# Reading a minibinder's interface with PemK

The binder covers a surface of the growth inhibitor PemK that runs from the N-terminal tail across several strands and loops, where aromatic side chains lie among basic and acidic ones. It is a 77-residue minibinder that meets this surface mainly with its fourth strand, the loop that follows, and its helix.

Target sequence: MTSFAEQDVPGRHGPTATTEADPRDVGRVRTEYAPAHDGDPDPGEIVWTWVPFEENDGRGKDRPVLVVAREAAGTLLAVQLSSKRHDGDREWVPIGSGPWDRSGRDSWVDVDRVLRLHEAGMRREACALDRMRFNSVVLRLRERYGWR

Starting binder sequence: ERSETMEVDVRGLEMSMLAIIDGDEATFYITYKGKTIRGELDYNPNEDSADVKDVAYDFVENMGDDIIEAFKEEAAQ

Computed backbone of the complex, before any changes:
Amino acid sequence: MTSFAEQDVPGRHGPTATTEADPRDVGRVRTEYAPAHDGDPDPGEIVWTWVPFEENDGRGKDRPVLVVAREAAGTLLAVQLSSKRHDGDREWVPIGSGPWDRSGRDSWVDVDRVLRLHEAGMRREACALDRMRFNSVVLRLRERYGWR
Amino acid sequence: ERSETMEVDVRGLEMSMLAIIDGDEATFYITYKGKTIRGELDYNPNEDSADVKDVAYDFVENMGDDIIEAFKEEAAQ
């Protein structure tokens, strides 16, 4: 019986690993909605990467994340999606369902926790959030963190 | 320990699955065309759903390519 217990999920290890960003200390960012036809990931795209658990205990999980900004150095800022219900939780923005979850469950994005990604530390599935829902998420981030 | 048997769609292929949540781990036994593979993920009750089916759907959605590859390895014996 074939078994897989550990996976080399993009963004788990090495110089392209996913890290947490201090969203109040990121400088100027570009949040213009531009999910790509091209090869570069841009704000509005949903990608998969390893996301550490909030406990920061070495554990984590491959999860979909929404790219919300590009930094001047070429890294990306993102917020994680979750299908766990977060009704009434002010740190989670509901985004409904979409192609990122073929089971059709509603999703929420965590705006309290901003991740920094590298292009080489993600898996892409040609998946994007529509402009209106993306703009709502970015507005919340701008209000919360003062992004220009 | 919680467990549930279900049918799942993995990249367009219908498979059966037994999902088990025990402590800080989730274990998945997936059967397709008479062959069975095993997967494991970390489980965190602070971030993950308490519903075993939701945990299994997350596993399938996020790890579907790995599941397909594992069955290719199993078939190539």
């Amino acid at each position: 019986m074939t078994s897989f217990a550990e996976q080399d999920v993009p963004g788990r290890h090495g110089p392209t690993a996913t890290t947490e960003a201090d969203p109040r200390d990121v400088g100027r960012v570009r949040t213009e909605y531009a999910p790509a036809h091209d090869g570069d990931p841009d704000p509005g795209e949903i990608v998969w990467t390893w996301v550490p658990f909030e406990e920061n205990d070495g554990r984590g999980k491959d999860r979909p994340v929404l790219v919300v900004a590009r930094e001047a150095a070429g890294t990306l800022l993102a917020v994680q999606l979750s299908s766990k219900r977060h009704d009434g939780d002010r740190e989670w923005v509901p985004i409904g369902s979409g192609p990122w979850d073929r089971s059709g469950r509603d999703s929420w994005v965590d705006v309290d926790r901003v991740l920094r990604l590298h292009e080489a530390g993600m898996r892409r599935e040609a998946c994007a959030l529509d402009r209106m829902r993306f703009n709502s998420v970015v507005l919340r981030l701008r209000e919360r963190y003062g992004w220009r | 320990e919680r467990s549930e048997t279900m049918e799942v769609d993995v990249r367009g292929l219908e498979m059966s699955m037994l999902a088990i949540i025990d402590g800080d781990e989730a274990t998945f036994y997936i059967t397709y065309k008479g062959k069975t593979i095993r997967g494991e993920l970390d489980y965190n009750p602070n971030e993950d759903s308490a519903d075993v089916k939701d945990v299994a759907y997350d596993f399938v959605e996020n790890m579907g390519d790995d599941i397909i590859e594992a069955f290719k390895e199993e078939a190539a014996q």

All structures and binding effects described here are computed, and none is measured. Each mutant is made from the best design so far and compared with it, and only a mutation that improves predicted binding is carried forward.

## The fourth strand and the helix

Ile37, on the binder's fourth strand, rests against the target's Thr2. Does changing isoleucine 37 to valine compromise predicted binding?

No, predicted binding is intact but no better, so isoleucine stays. Valine only grazes the target's Met1, Thr2 and Phe4, while the binder's Ile67 gains contact with Phe4. The methyl group that valine lacks seems dispensable, or the new packing may offset its loss.

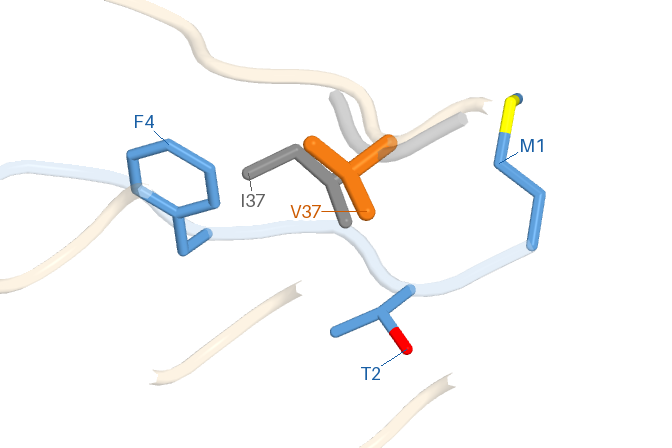
Isoleucine 37 to valine, with the old side chain in gray, the new one in orange, and the target's Met1, Thr2 and Phe4 in blue. In every panel, a dashed line is a polar contact in that particular model; the discussion ignores those that don't recur across predictions.

Further along that strand, Leu41 has no consistent contact with the target. Is the leucine 41 to valine mutant predicted to bind worse than the best design so far?

No, it is predicted to bind better, and the mutation is carried forward. Val41 packs against the target's Glu6 and Lys61. Elsewhere, binder Ile67 settles against target Phe4, and the backbone of binder Asn46 loses its hydrogen bond to target Lys84. Valine's beta-branched side chain suits strands and may help seat this one against PemK.

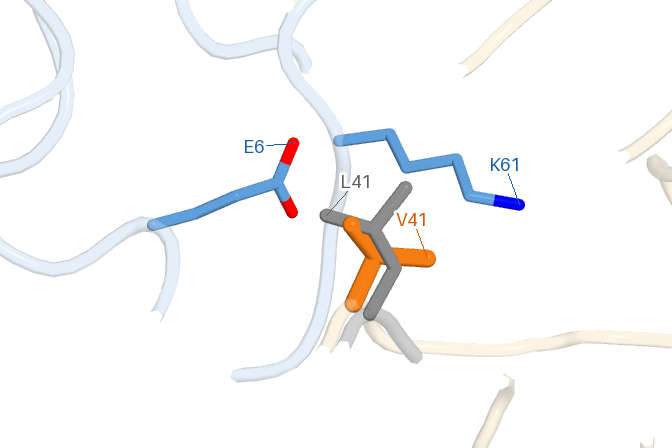
Leucine 41 to valine, with the target's Glu6 and Lys61.

In the binder's helix, Asn62 lies against the target's Trp48 and Asp62, hydrogen bonding to the tryptophan and to the aspartate's backbone. Its own backbone bonds to target Arg123. Does the asparagine 62 to tyrosine mutant retain, exceed or fall short of the predicted binding of the best design so far?

It falls short and is set aside. Tyrosine keeps the backbone bond and reaches the target's Pro64, but gives up the contacts with Trp48 and Asp62. Binder Ile67 also leaves target Phe4. The ring is probably too bulky for this polar niche.

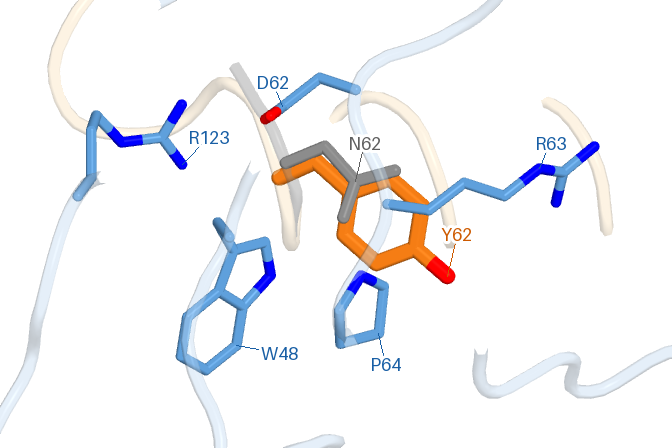
Asparagine 62 to tyrosine, with the target's Trp48, Asp62, Pro64 and Arg123.

Ile67, also in the binder's helix, leans on the target's Phe4. In the computational model, does changing isoleucine 67 to valine tighten or loosen the complex?

It loosens the modelled complex greatly, and isoleucine stays. The mutant cannot be placed reliably on the target, so its contacts are unknown. Isoleucine's extra length may be needed to reach Phe4 or to support the binder's fold.

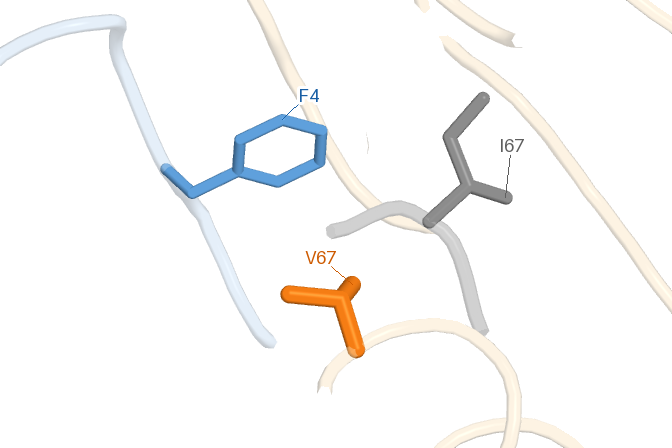
Isoleucine 67 to valine beside the target's Phe4, with the mutant laid onto the earlier design's pose.

## Polar positions across the interface

Asp48, in the binder's loop, forms salt bridges with the target's Lys61 and Arg63, and its backbone hydrogen bonds to target Lys84. Does changing aspartate 48 to alanine compromise predicted binding?

Yes, predicted binding is severely compromised, and the mutation is dropped. Alanine merely brushes Lys61 and Lys84, and the binder's Val41 and Asp42 lose their hold on Lys61 too. The carboxylate likely anchors the loop while positioning that lysine for the neighboring strand.

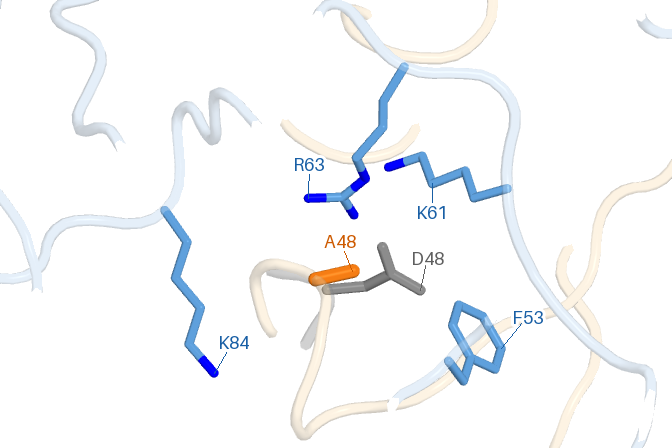
Aspartate 48 to alanine, with the target's Phe53, Lys61, Arg63 and Lys84.

Glu40, on the binder's fourth strand, hydrogen bonds backbone to backbone with the target's Phe4. Is the glutamate 40 to lysine mutant predicted to bind worse than the best design so far?

No, the two are comparable in the model, and glutamate stays. Lysine makes the same bond. The charge reversal is probably tolerated because this contact does not involve the side chain.

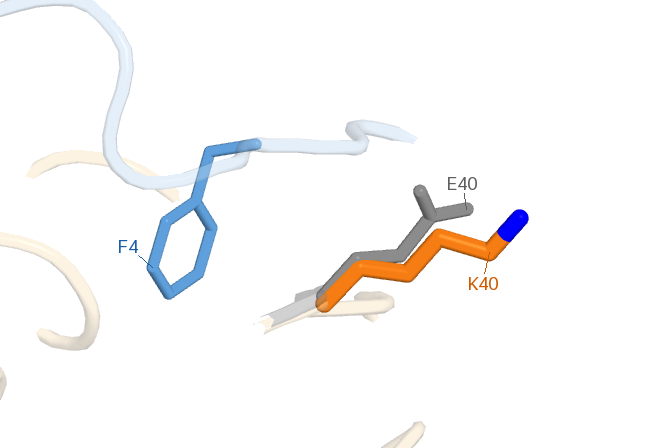
Glutamate 40 to lysine, with the target's Phe4.

Glu61, in the binder's helix, touches the target's Asp101 and Arg102. It forms a salt bridge with the arginine and bonds to its backbone, but shares the nearby aspartate's negative charge. Does the glutamate 61 to asparagine mutant retain, exceed or fall short of the predicted binding of the best design so far?

It exceeds it, and Asn61 joins Val41 in the design. Asparagine keeps the bond to Arg102's backbone and adds one to Asp101, although binder Asp58 loses its hydrogen bond to target Ser83. Replacing repulsion with a hydrogen bond appears to outweigh the lost salt bridge.

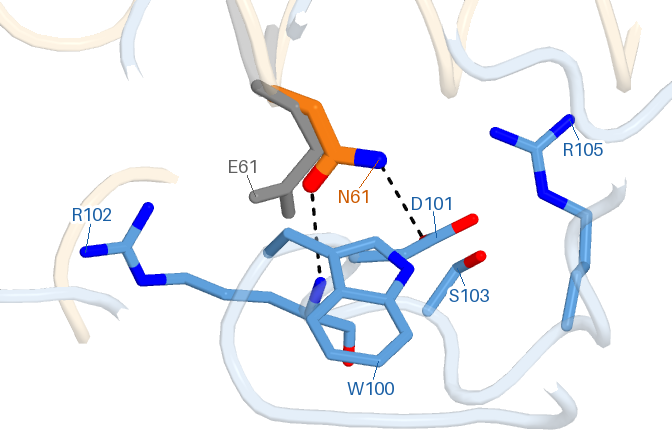
Glutamate 61 to asparagine, with the target's Trp100, Asp101, Arg102 and Arg105.

Back in the binder's loop, Asp48 pairs with the target's Lys61 and Arg63. In the model, does changing aspartate 48 to valine tighten or loosen the complex?

It loosens the modelled complex sharply and is not kept. Valine touches Lys61 but cannot form salt bridges. The binder's Val41 and Asp42 lose their contacts with that lysine, and binder Glu74 comes away from target Met1. Nonpolar packing seems a poor substitute for charge here.

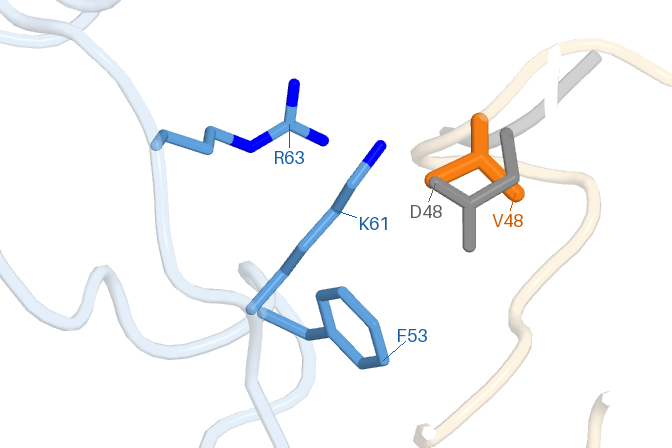
Aspartate 48 to valine, with the target's Phe53, Lys61 and Arg63.

The binder's helix now carries Asn61, which hydrogen bonds to the target's Asp101 and the backbone of Arg102. Does changing asparagine 61 to lysine compromise predicted binding?

Yes, predicted binding is compromised, so asparagine stays. Lysine packs against the target's Pro64 and Asp101 and forms a salt bridge with the latter, but it loses the bond to Arg102 and approaches the positive charge of target Arg105. Glutamate and lysine each meet a like charge in this mixed patch, which may be why the neutral amide fares better than either.

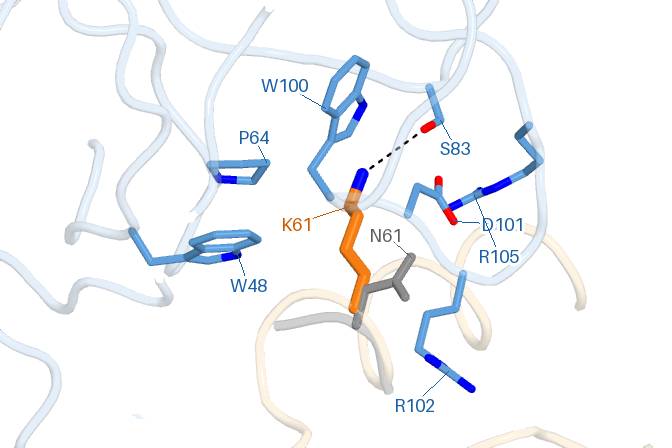
Asparagine 61 to lysine, with the target's Pro64, Asp101, Arg102 and Arg105.

## The binder's N-terminal region

Arg11, in an early binder loop, forms a salt bridge with the target's Glu125 while lying near the target's similarly charged Arg102 and Arg123. Is the arginine 11 to asparagine mutant predicted to bind worse than the best design so far?

No, their predicted binding is comparable, and arginine remains. Asparagine only skims Arg102, and the backbone of binder Glu74 gains a hydrogen bond to target Thr2. Attraction and repulsion disappear together, so their effects may cancel.

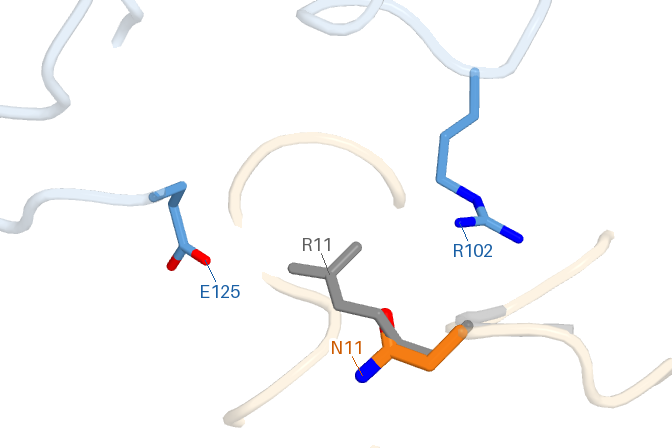
Arginine 11 to asparagine, with the target's Arg102 and Glu125.

Glu7, on the binder's first strand, makes no lasting contact with PemK. Does the glutamate 7 to threonine mutant retain, exceed or fall short of the predicted binding of the best design so far?

It retains it, and the design is left as it is. Threonine also stays clear of the target, which probably explains the indifference. Binder Asp58 regains its hydrogen bond to target Ser83 without evident benefit.

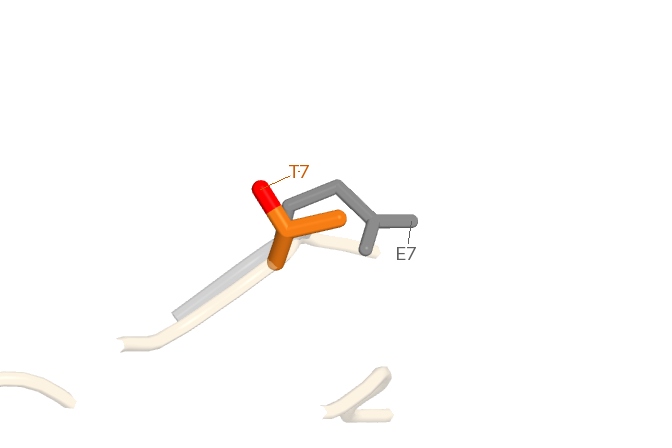
Glutamate 7 to threonine, with no target residue close enough to draw.

## The loop and the helix that follows it

Glu47, in the binder's loop, lies against the target's Phe53, forms a salt bridge with Arg63 and bonds to the backbone of Glu54, despite the nearby negative charges of target Glu54 and Glu55. In the model, does changing glutamate 47 to aspartate tighten or loosen the complex?

It loosens the modelled complex, so glutamate stays. Aspartate keeps Phe53 and Arg63 but loses the bond to Glu54. Further away, the binder's Thr36, Glu40 and Asn62 lose contacts with the target's Met1, Phe4 and Asp62, respectively. Reach seems to matter as well as charge, and the shorter side chain may pull the binder out of position.

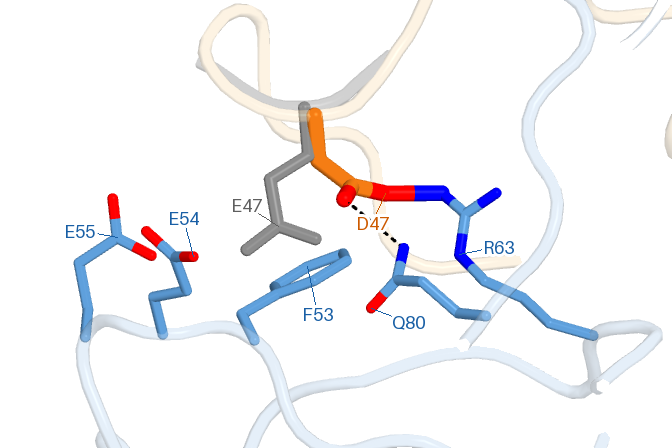
Glutamate 47 to aspartate, with the target's Phe53, Glu54, Glu55 and Arg63.

The binder thus keeps Glu47 against the target's Phe53, Glu54 and Arg63. Does changing glutamate 47 to lysine compromise predicted binding?

Yes, predicted binding suffers heavily, and the mutant is set aside. Lysine finds no stable partner, even with target glutamates in the neighborhood. Binder Arg38 leaves target Ser3, and binder Val41 and Asp42 lose contacts with target Lys61. Pairing with Arg63 appears to count for more than avoiding those acids.

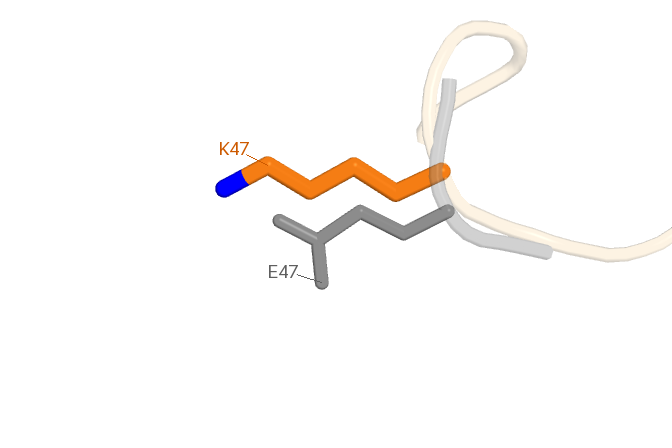
Glutamate 47 to lysine, with the old binder laid onto the new pose and no target residue close enough to draw.

In the binder's helix, Asn62 still bonds to the target's Trp48 and the backbone of target Asp62. Is the asparagine 62 to serine mutant predicted to bind worse than the best design so far?

No, it is predicted to bind better, and Ser62 is carried forward. Serine gives up those hydrogen bonds but stays packed against both residues, bonds to the side chain of Asp62 and keeps the backbone bond to target Arg123. Binder Asn61 now touches Trp48 too, while binder Glu74 leaves target Met1. Taken with the tyrosine result, this suggests that a small polar residue lets the helix fit more closely.

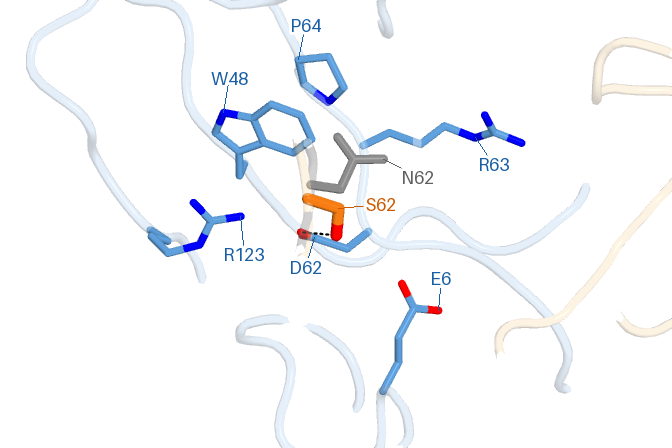
Asparagine 62 to serine, with the target's Trp48, Asp62 and Arg123.

A turn further along the binder's helix, Asp66 sits against the target's Phe4. Does the aspartate 66 to asparagine mutant retain, exceed or fall short of the predicted binding of the best design so far?

It retains it, and aspartate stays. Asparagine makes only glancing contact with Phe4, and binder Glu74 loses its hydrogen bonds to target Thr2. The contacts do not show why these losses cost so little.

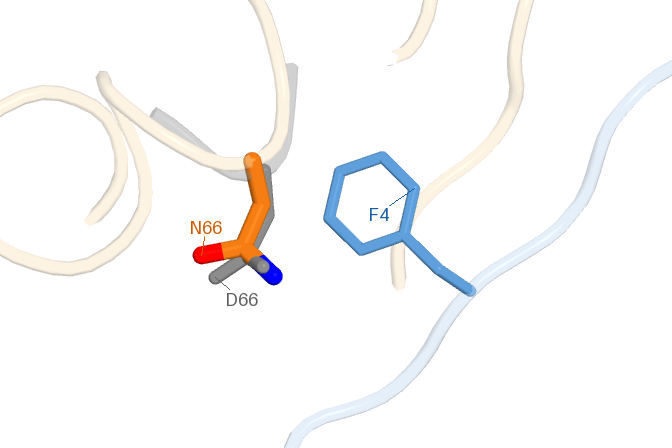
Aspartate 66 to asparagine, with the target's Phe4.

Asn44, in the binder's loop, rests on the target's Phe53 and hydrogen bonds to target Glu55. In the model, does changing asparagine 44 to leucine tighten or loosen the complex?

It loosens the modelled complex greatly and is dropped. Leucine holds no consistent contact, and binder Val41 leaves the target's Glu6 and Lys61. New contacts, including a salt bridge from binder Asp9 to target Arg102, suggest that the binder shifts. Leucine is similar in size to asparagine but lacks the amide that probably secures this loop.

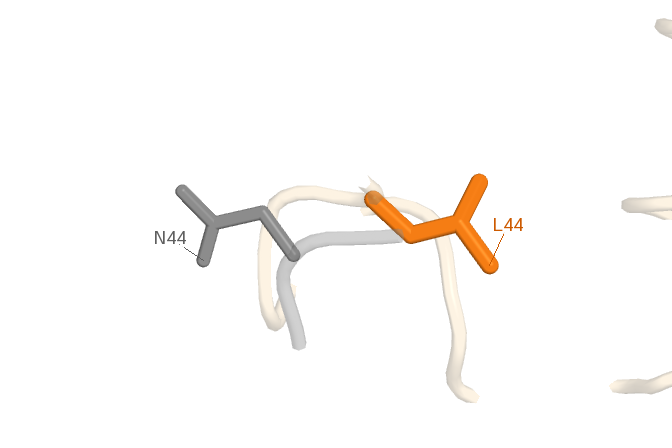
Asparagine 44 to leucine, with the old binder laid onto the new pose and no target residue close enough to draw.

In the same loop, binder Asp48 still bridges the target's Lys61 and Arg63. Does changing aspartate 48 to tyrosine compromise predicted binding?

Yes, predicted binding is compromised, and aspartate stays. Tyrosine lies against Lys61 without replacing the salt bridges. Binder Val41 loses contact with that lysine, and binder Asp42 loses its bonds to target Gly60 and Lys61. However, binder Asp58 gains a salt bridge with Lys61, and the backbone of binder Glu47 bonds to Arg63, which may soften the loss compared with alanine or valine.

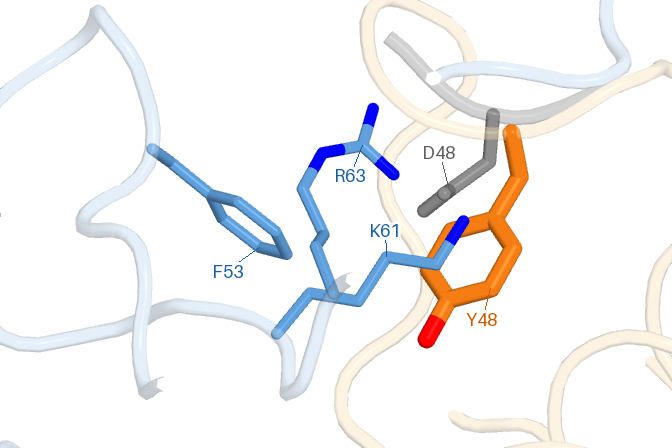
Aspartate 48 to tyrosine, with the target's Phe53, Lys61 and Arg63.

## The whole interface

The best design overall combines leucine 41 to valine, glutamate 61 to asparagine and asparagine 62 to serine. It is predicted to bind far better than the starting design, and its interface is modelled with confidence.

Final binder sequence: ERSETMEVDVRGLEMSMLAIIDGDEATFYITYKGKTIRGEVDYNPNEDSADVKDVAYDFVNSMGDDIIEAFKEEAAQ

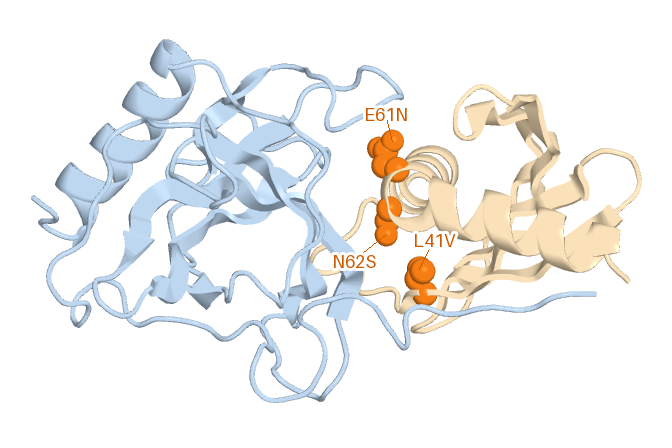
The whole final complex, with the target in pale blue, the binder in pale orange and the side chains that differ from the start as orange spheres.

The predictions favor a polar, acidic binder loop: aspartate at 48 for the target's Lys61 and Arg63, glutamate at 47 to reach both Arg63 and the backbone of target Glu54, and asparagine at 44 for the target's Phe53 and Glu55. On the fourth strand, they favor backbone pairing with PemK's tail and a compact valine at 41. In the helix, they favor a neutral amide at 61 beside target Asp101, a small polar side chain at 62 beside target Trp48, and isoleucine at 67 against target Phe4. Binder positions 7, 11, 37, 40 and 66 each tolerate the one substitution tried.

By the same predictions, a binder should avoid losing the charge at 48, shortening the acid or reversing its charge at 47, and placing leucine at 44, a charge of either sign at 61, a bulky ring at 62 or the shorter valine at 67.